Mutating an antibody against an HTH arsR-type domain, one question at a time

The target is an HTH arsR-type domain-containing protein: MKTNELQMKIDLSKVDLVTDCLKVLSNPDRLKILCVLVEDELNVQQIEIRTNVSQPTLSQQLTVLRKNKLVSTRREGKQIFYELRDIRVLKIMQTLYDLYCRS
The starting binder is an antibody Fv, numbered straight along each chain: VH: QVQLRESGPGLVKPSQTLSLTCTVSGDSVNADFVEWNWIRQRPGRGLEWIGYISWNGIIEYNPSLRSRIAISLETAKNQLSLRLSSVSAADTAIYYCARMPAPLFSRLRESLGTFWGQGTLVTVSS VL: DIQMTQSPSSLSASVGDRVTITCRASHNVDKYLNWYQQKPGKAPKLLIYAASKLQSGVPSRFSGSGSRTDFTLTISSLQPEDFAAYYCQQIGSKVITFGQGTRLEIK

The two are predicted to dock like this:
């Protein structure tokens, strides 16, 4: 009876989901791209300028982010704009900023 | 509309603890992506940051005051609190509470907003 | 701590003048720099955030520029209601700091 009073706060069945997210975030170029997209919706040229991640790597990493649904796209004329969509990723990025970048 | 209001004693004796409450209406103290700040202004002086508690539980204090500060949230009462121990005349000031967006979310600033209380004067005197 | 130094400490100007106030950070704060206006007996009011972005409801005669360590607030044509104190605030460090303030007075 008393053994059931201990409540697990962590749902271990979610570990693979969390691990998959962390794998997408752990690439330096993808992390730079996410950092610039936290504040602004940007086209590819703007992302390249602000991250200094050049082609063809930039396109490859944007594809990974889009396929994993961390970013979404919007077409405006001949330009494609990227936006960071995942609220969980936004919370993670702000926390990482607070812990590592605000000194 | 989000509103903040400071309350507490207007007069505190030296060596005692200053205790202030900021009551929040129009939103929850658990709102995401905001920082809950205490800021003071001595008579004729500029603004001095005291500290904050963030939406994700990170607490930071002004290093010059750190040993004397405690900031907390009271979720049940929707309140932000400040305690400042061992006060002296140098702690006489107008005290403000403020809600500010976390730095990375400036594109969301219109929906998050920046809100200040009207301030409350605390005098430290024998 | 990041020290924020404003110039000038006080300034006298006439209605219609162009006014420039500067803020220098001792360390790089990127664009995480705000400008506030404060009138006597009132709480500060946000004017500019992220160094250059105009807060909603703030007149377009206010503008901000700069990045990293050097920042400027400009009032293009001073109005009677603009006579106030002005403060910069950096939020790039976890220890938040304000400039010492600039008092703008009518000439």
């Amino acid at each position: 009876m008393k053994t059931n009073e201990l409540q697990m706060k962590i749902d271990l069945s979610k570990v693979d989901l969390v691990t998959d997210c962390l794998k997408v975030l752990s690439n330096p170029d993808r992390l730079k791209i996410l950092c610039v997209l936290v504040e602004d919706e940007l086209n590819v040229q703007q992302i390249e300028i602000r991250t200094n991640v050049s082609q063809p790597t930039l396109s490859q990493q944007l594809t990974v982010l889009r396929k994993n649904k961390l970013v979404s796209t919007r077409r405006e004329g001949k330009q494609i704009f990227y936006e960071l969509r995942d609220i969980r990723v936004l919370k993670i990025m702000q926390t990482l900023y607070d812990l590592y970048c605000r000194s | 509309q989000v509103q903040l209001r400071e309350s507490g004693p207007g007069l505190v004796k030296p060596s005692q603890t200053l205790s202030l409450t900021c009551t929040v209406s129009g939103d929850s103290v658990n709102a995401d992506f905001v920082e809950w700040n205490w800021i003071r202004q001595r008579p004729g002086r500029g603004l001095e940051w005291i500290g904050y508690i963030s939406w994700n539980g990170i607490i930071e204090y002004n290093p010059s005051l750190r040993s004397r500060i405690a900031i907390s949230l009271e979720t049940a009462k929707n309140q932000l609190s400040l305690r400042l121990s061992s006060v002296s005349a140098a702690d006489t000031a107008i005290y403000y509470c403020a809600r500010m967006p976390a730095p990375l979310f400036s594109r969301l600033r219109e929906s998050l907003g920046t809100f200040w209380g009207q301030g409350t004067l605390v005098t430290v005197s024998s | 701590d990041i020290q924020m130094t404003q110039s000038p400490s006080s300034l006298s100007a006439s209605v219609g003048d162009r006014v420039t106030i500067t803020c220098r950070a001792s360390h790089n704060v990127d664009k995480y720099l705000n400008w506030y206006q404060q009138k006597p007996g009132k709480a500060p009011k946000l004017l500019i955030y992220a160094a250059s972005k105009l807060q909603s409801g703030v007149p377009s005669r206010f503008s901000g520029s700069g990045s990293r360590t050097d920042f400027t607030l400009t009032i293009s044509s001073l109005q009677p209601e603009d006579f106030a104190a002005y403060y910069c605030q950096q939020i790039g460090s976890k220890v938040i700091t304000f400039g010492q303030g600039t008092r703008l007075e009518i000439k």
Everything here, structures and outcomes alike, is computed rather than measured: the verdicts are predictions of binding drawn from a model's own scoring of the interface.

Would a mutant with asparagine in place of heavy-chain Asp32 and serine in place of light-chain Tyr32 bind more tightly or more loosely than the starting design? Asp32 forms a salt bridge with the target's Lys91, while Tyr32 hydrogen-bonds to the target's Glu39 and rests against its Tyr97. Neither; it is predicted to bind about as well, so the starting design stays the running best. Asn32 keeps a hydrogen bond to Lys91, but Ser32 touches nothing steadily. Perhaps neither lost contact was worth much, though the pair can't be separated.

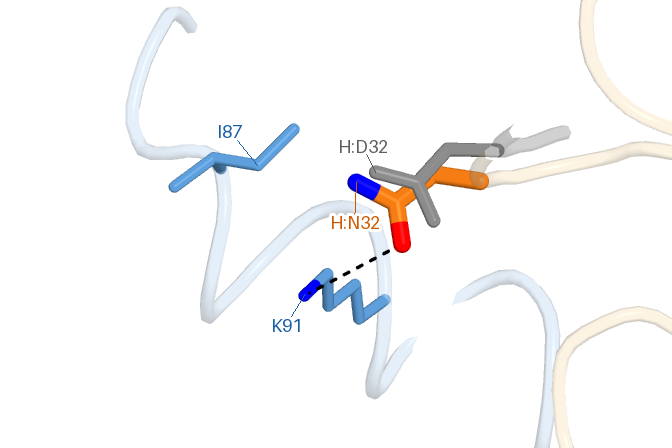
Asparagine (orange) in place of heavy-chain Asp32 (gray), with the target's Ile87 and Lys91 in blue. The close-ups each come from a single predicted structure, whose polar contacts are dashed; the text follows the consensus of the predictions, so the two can differ.

Next, leucine in place of heavy-chain Phe33: gain, loss or wash? The phenylalanine lies against the target's Ile87, Leu90 and Lys91. A predicted gain, and this mutant becomes the running best. Leu33 gives up Ile87 but reaches Gln94 while holding Leu90 and Lys91. The smaller, still greasy side chain may simply fit this patch better.

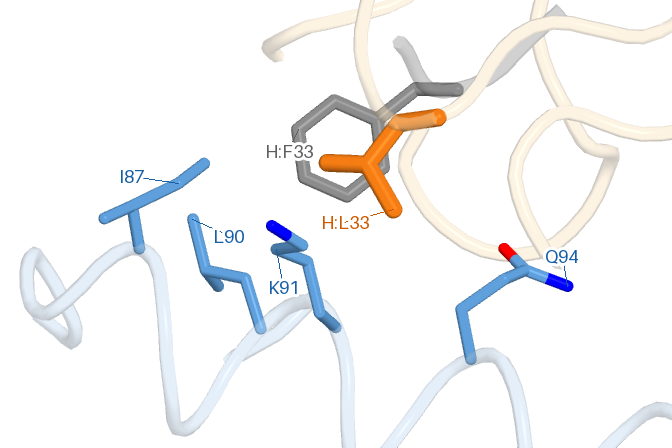
Leucine in place of heavy-chain Phe33, with the target's Ile87, Leu90, Lys91 and Gln94.

Should we expect alanine in place of heavy-chain Leu104, together with arginine in place of light-chain Tyr32, to change binding? Leu104 packs against the target's Val38, Met93, Gln94 and Tyr97, and its backbone hydrogen-bonds to Gln94. Tyr32 now touches only Tyr97. The prediction is a change for the better, and both mutations are carried forward. Ala104 keeps the backbone bond and its contacts with Gln94 and Tyr97. Arg32 gains a salt bridge with Glu39 and a hydrogen bond to Tyr97. Opposite charges meeting may help, but the credit can't be divided between the two mutations.

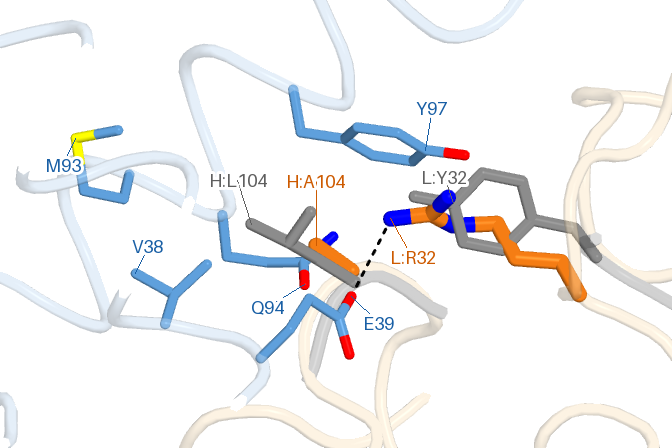
Alanine in place of heavy-chain Leu104 and arginine in place of light-chain Tyr32, with the target's Val38, Glu39, Met93, Gln94 and Tyr97.

What about tryptophan in place of heavy-chain Ser106, tighter or looser? The serine hydrogen-bonds to the target's Glu39 through both backbone and side chain. Much looser, by prediction, and the running best stands. Trp106 makes no steady contact at all, and the heavy-chain Leu33 loses its hold on Leu90. The likely trouble is bulk where a small polar residue had fitted.

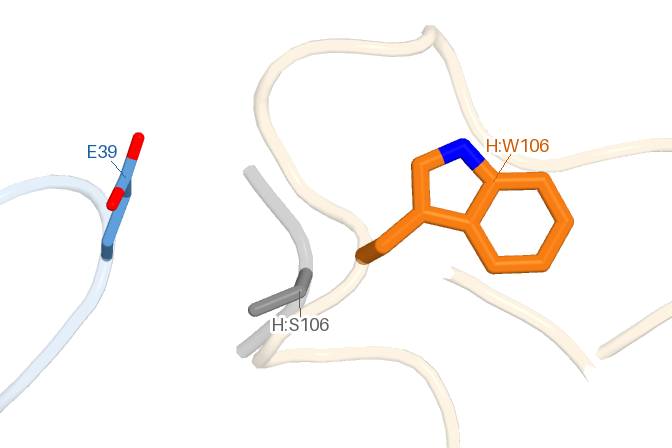
Tryptophan in place of heavy-chain Ser106, with the target's Glu39.

Serine in place of heavy-chain Tyr52 plus threonine in place of heavy-chain Ile58: gain, loss or wash? Tyr52 hydrogen-bonds to the target's Arg102 and packs against it; Ile58 sits on the target's Asp98. A predicted loss, so neither is kept. Both new side chains are left without steady contacts, and heavy-chain Asn56 loses its hydrogen bond to Thr95. Two smaller side chains probably cover less of the target, though which one matters more is unknown.

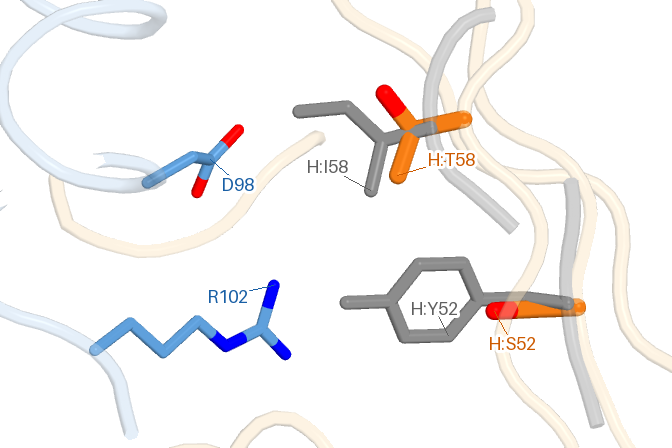
Serine in place of heavy-chain Tyr52 and threonine in place of heavy-chain Ile58, with the target's Asp98 and Arg102.

Does tryptophan in place of heavy-chain Glu35 leave binding intact? Glu35 forms a salt bridge with the target's Arg102, despite sitting close to the like-charged Asp98. No, the mutant is predicted to be worse, and Glu35 stays. Trp35 still lies against Arg102, but without a negative charge it can't form the salt bridge, which is the likely cost.

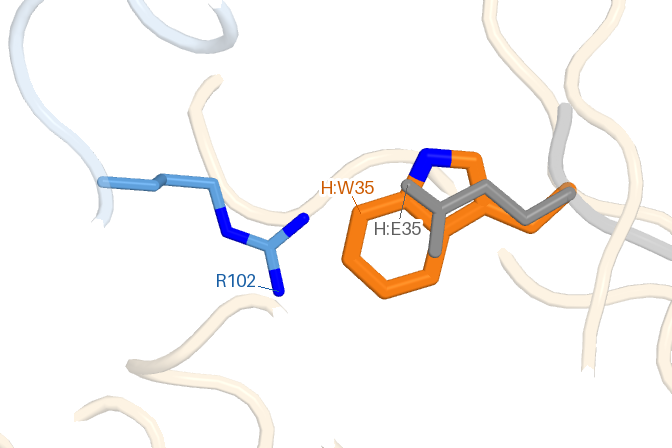
Tryptophan in place of heavy-chain Glu35, with the target's Arg102.

Then is glutamine, much closer in size, a gentler replacement for that same Glu35? It would swap the salt bridge to Arg102 for an uncharged side chain, and remove the repulsion from Asp98. Binding is still predicted to be looser than in the running best, which is unchanged. Gln35 makes only slight contact with Arg102, and heavy-chain Tyr52 stops packing there too. With size nearly constant, the missing charge looks like the likelier reason.

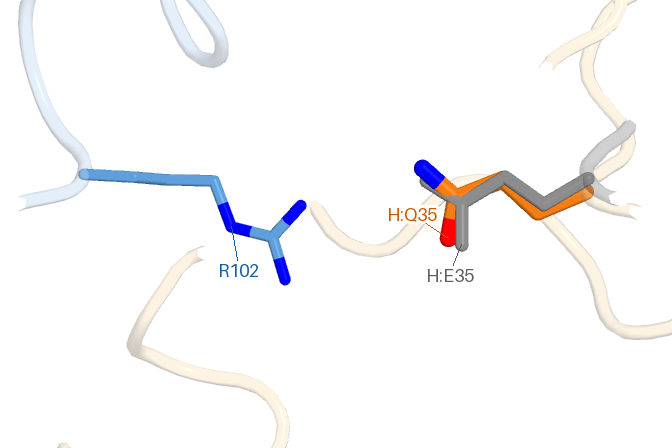
Glutamine in place of heavy-chain Glu35, with the target's Arg102.

Quick check on tryptophan in place of heavy-chain Phe105: gain, loss or wash? The phenylalanine sits among the target's Val38, Leu90, Met93 and Gln94. Loss, the model predicts, and Phe105 remains. Trp105 turns up against Glu39 instead, with a hydrogen bond to it, and drops all four earlier contacts. That new bond probably doesn't repay the lost greasy contact.

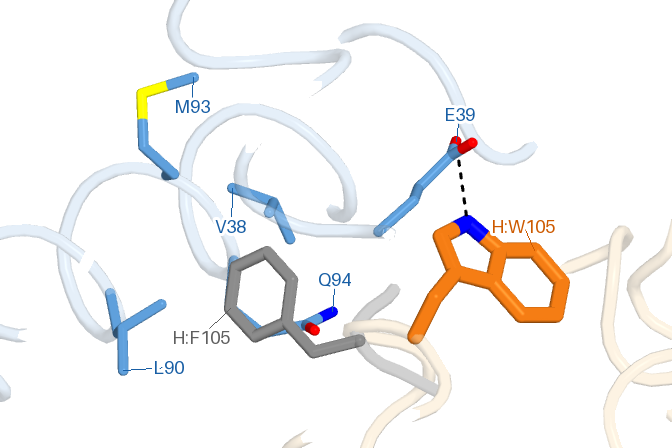
Tryptophan in place of heavy-chain Phe105, with the target's Val38, Glu39, Leu90, Met93 and Gln94.

Should phenylalanine in place of heavy-chain Leu33, with serine in place of light-chain Gly92, change binding? Leu33 packs against the target's Leu90, Lys91 and Gln94; Gly92 only grazes Tyr97, Arg102 and Ser103. Yes, for the worse, by prediction, so both are dropped. Phe33 regains Ile87 but loses Gln94, while Ser92 grazes the same residues as before. The pair leaves the blame unsettled, though the larger ring may fit less well.

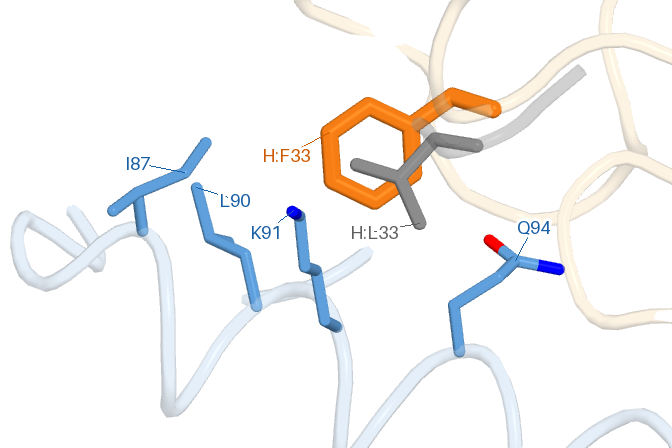
Phenylalanine in place of heavy-chain Leu33, with the target's Ile87, Leu90, Lys91 and Gln94.

Would lysine in place of heavy-chain Arg107 and glutamine in place of heavy-chain Arg109 tighten or loosen the binder? Arg107 has only glancing contacts, among them Val38, Glu39 and Asp40 of the target, and Arg109 has no steady ones. Tighter, the model predicts, and this double mutant is the new running best. Lys107 packs against Glu39 and its backbone hydrogen-bonds there; Gln109 still touches nothing steadily. Lysine keeps the positive charge beside an acidic residue, which may help, but the mutations weren't tested apart.

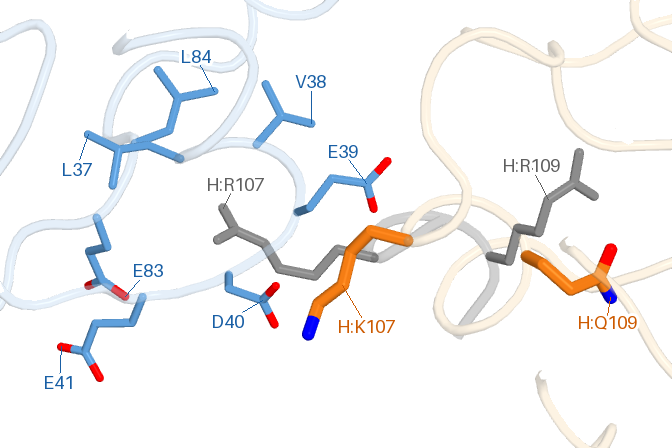
Lysine in place of heavy-chain Arg107 and glutamine in place of heavy-chain Arg109, with the target's Leu37, Val38, Glu39, Asp40, Glu41, Glu83 and Leu84.

Phenylalanine in place of heavy-chain Ser106: gain, loss or wash? The serine again offers Glu39 two hydrogen bonds, one from its backbone and one from its side chain. A wash, on prediction, and the running best is unchanged. Phe106 keeps the backbone bond and loses the other, which suggests that the side chain's bond adds little.

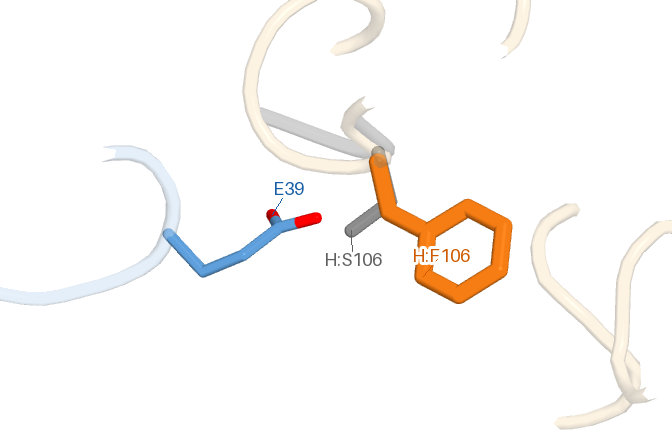
Phenylalanine in place of heavy-chain Ser106, with the target's Glu39.

Can asparagine replace heavy-chain Ala102 and leave binding intact? The alanine packs against the target's Gln94. Far from it: binding is predicted to be much worse, and Ala102 stays. Asn102 keeps Gln94 and even adds a hydrogen bond to Asp98, yet neighboring heavy-chain residues lose contacts, including Ala104's backbone bond to Gln94. The larger polar side chain may disturb the loop around it.

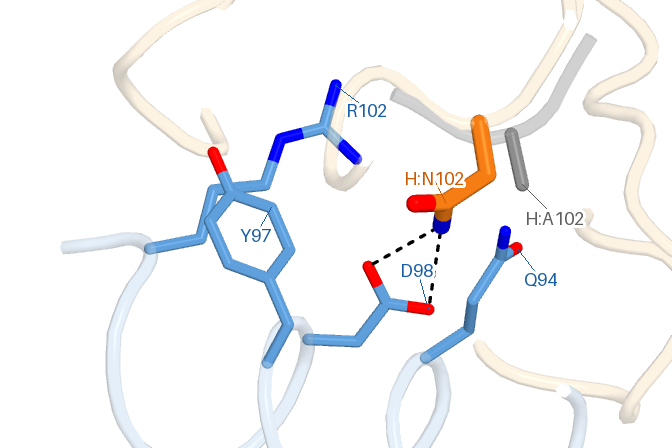
Asparagine in place of heavy-chain Ala102, with the target's Gln94, Tyr97, Asp98 and Arg102.

How does a mutant with arginine in place of both heavy-chain Asp32 and heavy-chain Ser106 compare? Asp32 pairs with the target's Lys91, and Ser106 hydrogen-bonds to Glu39. It is predicted to bind more loosely, so neither arginine is kept. Arg106 gains salt bridges with Glu39 and Asp40, but Arg32 now sits by Lys91 with the same charge. That repulsion may outweigh the gains.

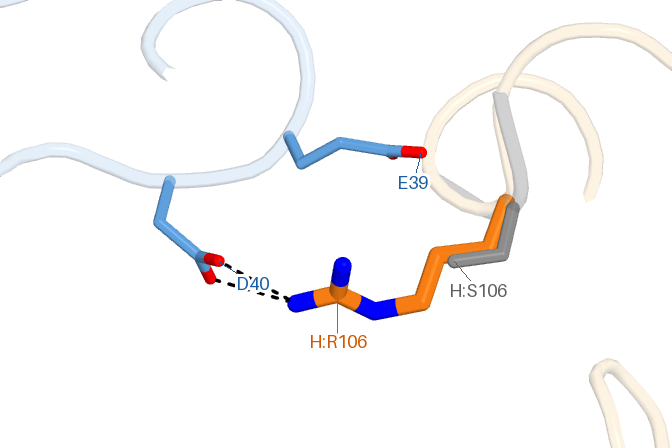
Arginine in place of heavy-chain Ser106, with the target's Glu39 and Asp40.

Asparagine in place of heavy-chain Ala104 and lysine in place of light-chain Arg32: gain, loss or wash? Ala104 packs on the target's Gln94 and Tyr97 and holds Gln94 by a backbone hydrogen bond; Arg32 hydrogen-bonds to Tyr97 and packs on it. A large predicted loss, and the running best stands. Asn104 loses Gln94 altogether, and Lys32 keeps only the packing. A bulkier, polar residue at 104 may be the problem, but this pair alone can't show it.

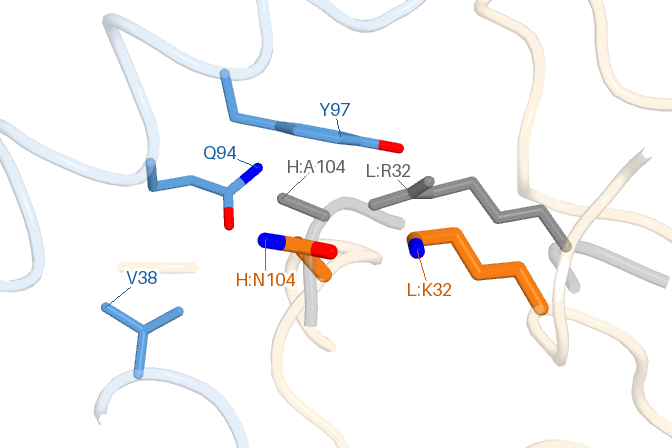
Asparagine in place of heavy-chain Ala104 and lysine in place of light-chain Arg32, with the target's Val38, Gln94 and Tyr97.

Would phenylalanine in place of heavy-chain Leu33, this time by itself, leave binding intact? Leu33 still covers Leu90, Lys91 and Gln94. No, binding is predicted to be far worse, and Leu33 stays. Phe33 keeps all three contacts and adds Ile87, so the contacts don't explain the result.

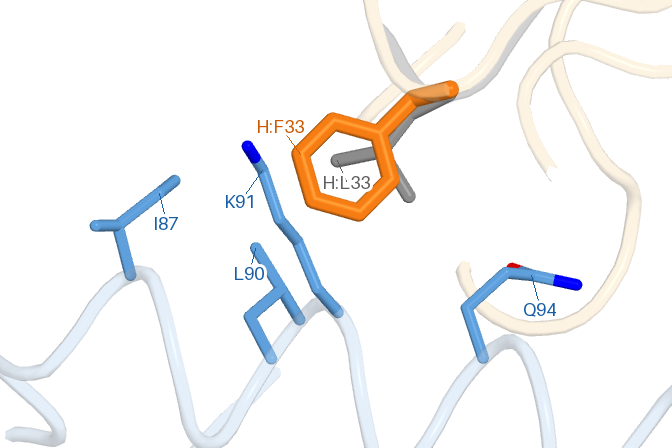
Phenylalanine alone in place of heavy-chain Leu33, with the target's Ile87, Leu90, Lys91 and Gln94.

Lysine in place of light-chain Arg32 again, now with alanine in place of light-chain Gly92: tighter or looser? Arg32 has its hydrogen bond to Tyr97, and Gly92 its light touches on Tyr97, Arg102 and Ser103. Neither, the model predicts, and the running best is kept. Lys32 loses the hydrogen bond but still packs on Tyr97, and Ala92 behaves like the glycine. Keeping a positive charge at 32 may be enough.

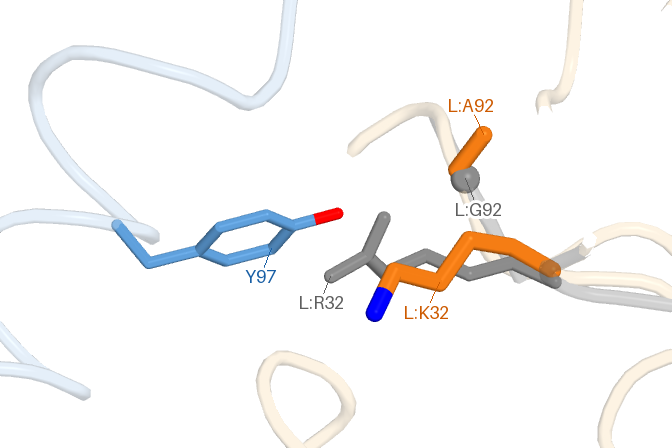
Alanine in place of light-chain Gly92 and lysine in place of light-chain Arg32, with the target's Tyr97.

Phenylalanine in place of heavy-chain Glu35 with arginine in place of heavy-chain Leu108: gain, loss or wash? Glu35 holds the salt bridge with Arg102, while Leu108 lightly touches the target's Leu90 and Gln94. A heavy loss is predicted, and both are rejected. The model can't place either new side chain with confidence, so contacts say little; losing the charge at 35 probably contributes.

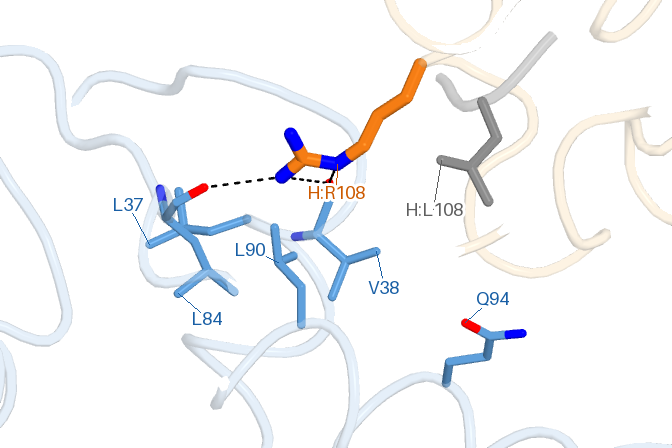
Arginine in place of heavy-chain Leu108, with the target's Leu37, Val38, Leu84, Leu90 and Gln94.

Should phenylalanine in place of heavy-chain Leu33 and asparagine in place of heavy-chain Ile58 change binding? Leu33 packs as before, and Ile58 sits on Asp98. Yes, much for the worse, by prediction, and neither is kept. Phe33 again adds Ile87, but Asn58 only skims Asp98. Since Phe33 alone fared about as badly, the share owed to Asn58 is unclear.

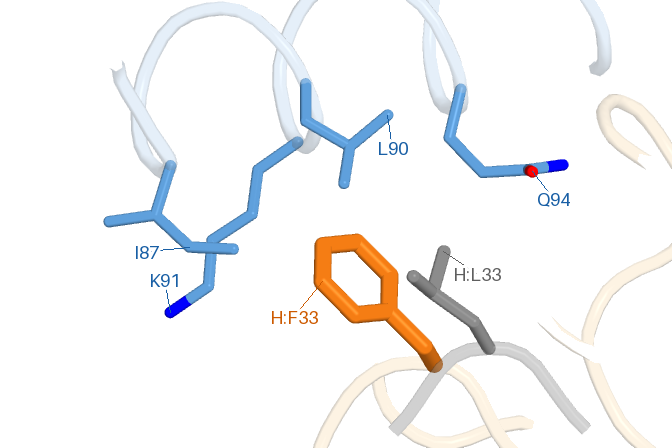
Phenylalanine in place of heavy-chain Leu33, with the target's Ile87, Leu90, Lys91 and Gln94.

The best design overall is therefore the mutant that brought in Lys107 and Gln109, on top of Leu33, Ala104 and light-chain Arg32. It is predicted to bind far better than the starting design, with moderate confidence in its interface: VH: QVQLRESGPGLVKPSQTLSLTCTVSGDSVNADLVEWNWIRQRPGRGLEWIGYISWNGIIEYNPSLRSRIAISLETAKNQLSLRLSSVSAADTAIYYCARMPAPAFSKLQESLGTFWGQGTLVTVSS VL: DIQMTQSPSSLSASVGDRVTITCRASHNVDKRLNWYQQKPGKAPKLLIYAASKLQSGVPSRFSGSGSRTDFTLTISSLQPEDFAAYYCQQIGSKVITFGQGTRLEIK

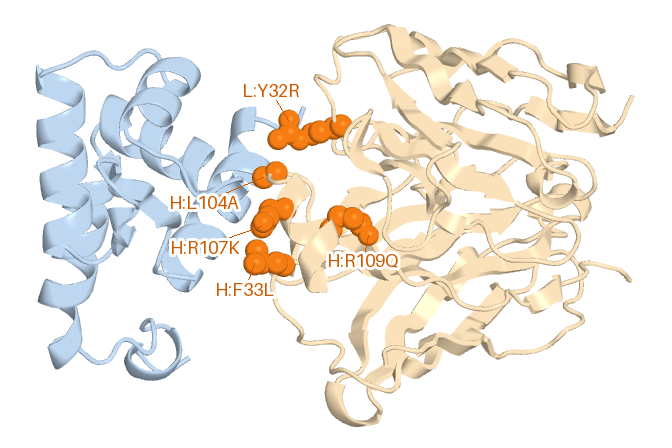
The whole complex, target in pale blue and binder in pale orange, with side chains that differ from the start as orange spheres.

So what does this target want from a binder? The predictions most clearly favor a negative charge at heavy-chain 35, facing Arg102: every replacement there scores worse, though one came with a second mutation. They favor leucine over phenylalanine at heavy-chain 33, against Leu90, Lys91 and Gln94, and phenylalanine over tryptophan at 105, in the greasy patch around Val38, Leu90 and Met93. Alanine suits 102, and probably 104, where asparagine came paired with a light-chain change that looks harmless elsewhere.

Around Glu39, position 106 accepts serine or phenylalanine but not tryptophan, and lysine at 107 looks favorable, though it was only tried alongside Gln109. Tyr52 and Ile58 seem worth keeping, with their separate roles unresolved. Light-chain 32 is forgiving, and heavy-chain 32 tolerates asparagine in one pairing, while a positive charge beside Lys91 looks risky. Above all, the predictions warn against counting contacts: several mutants gain one and still come out worse.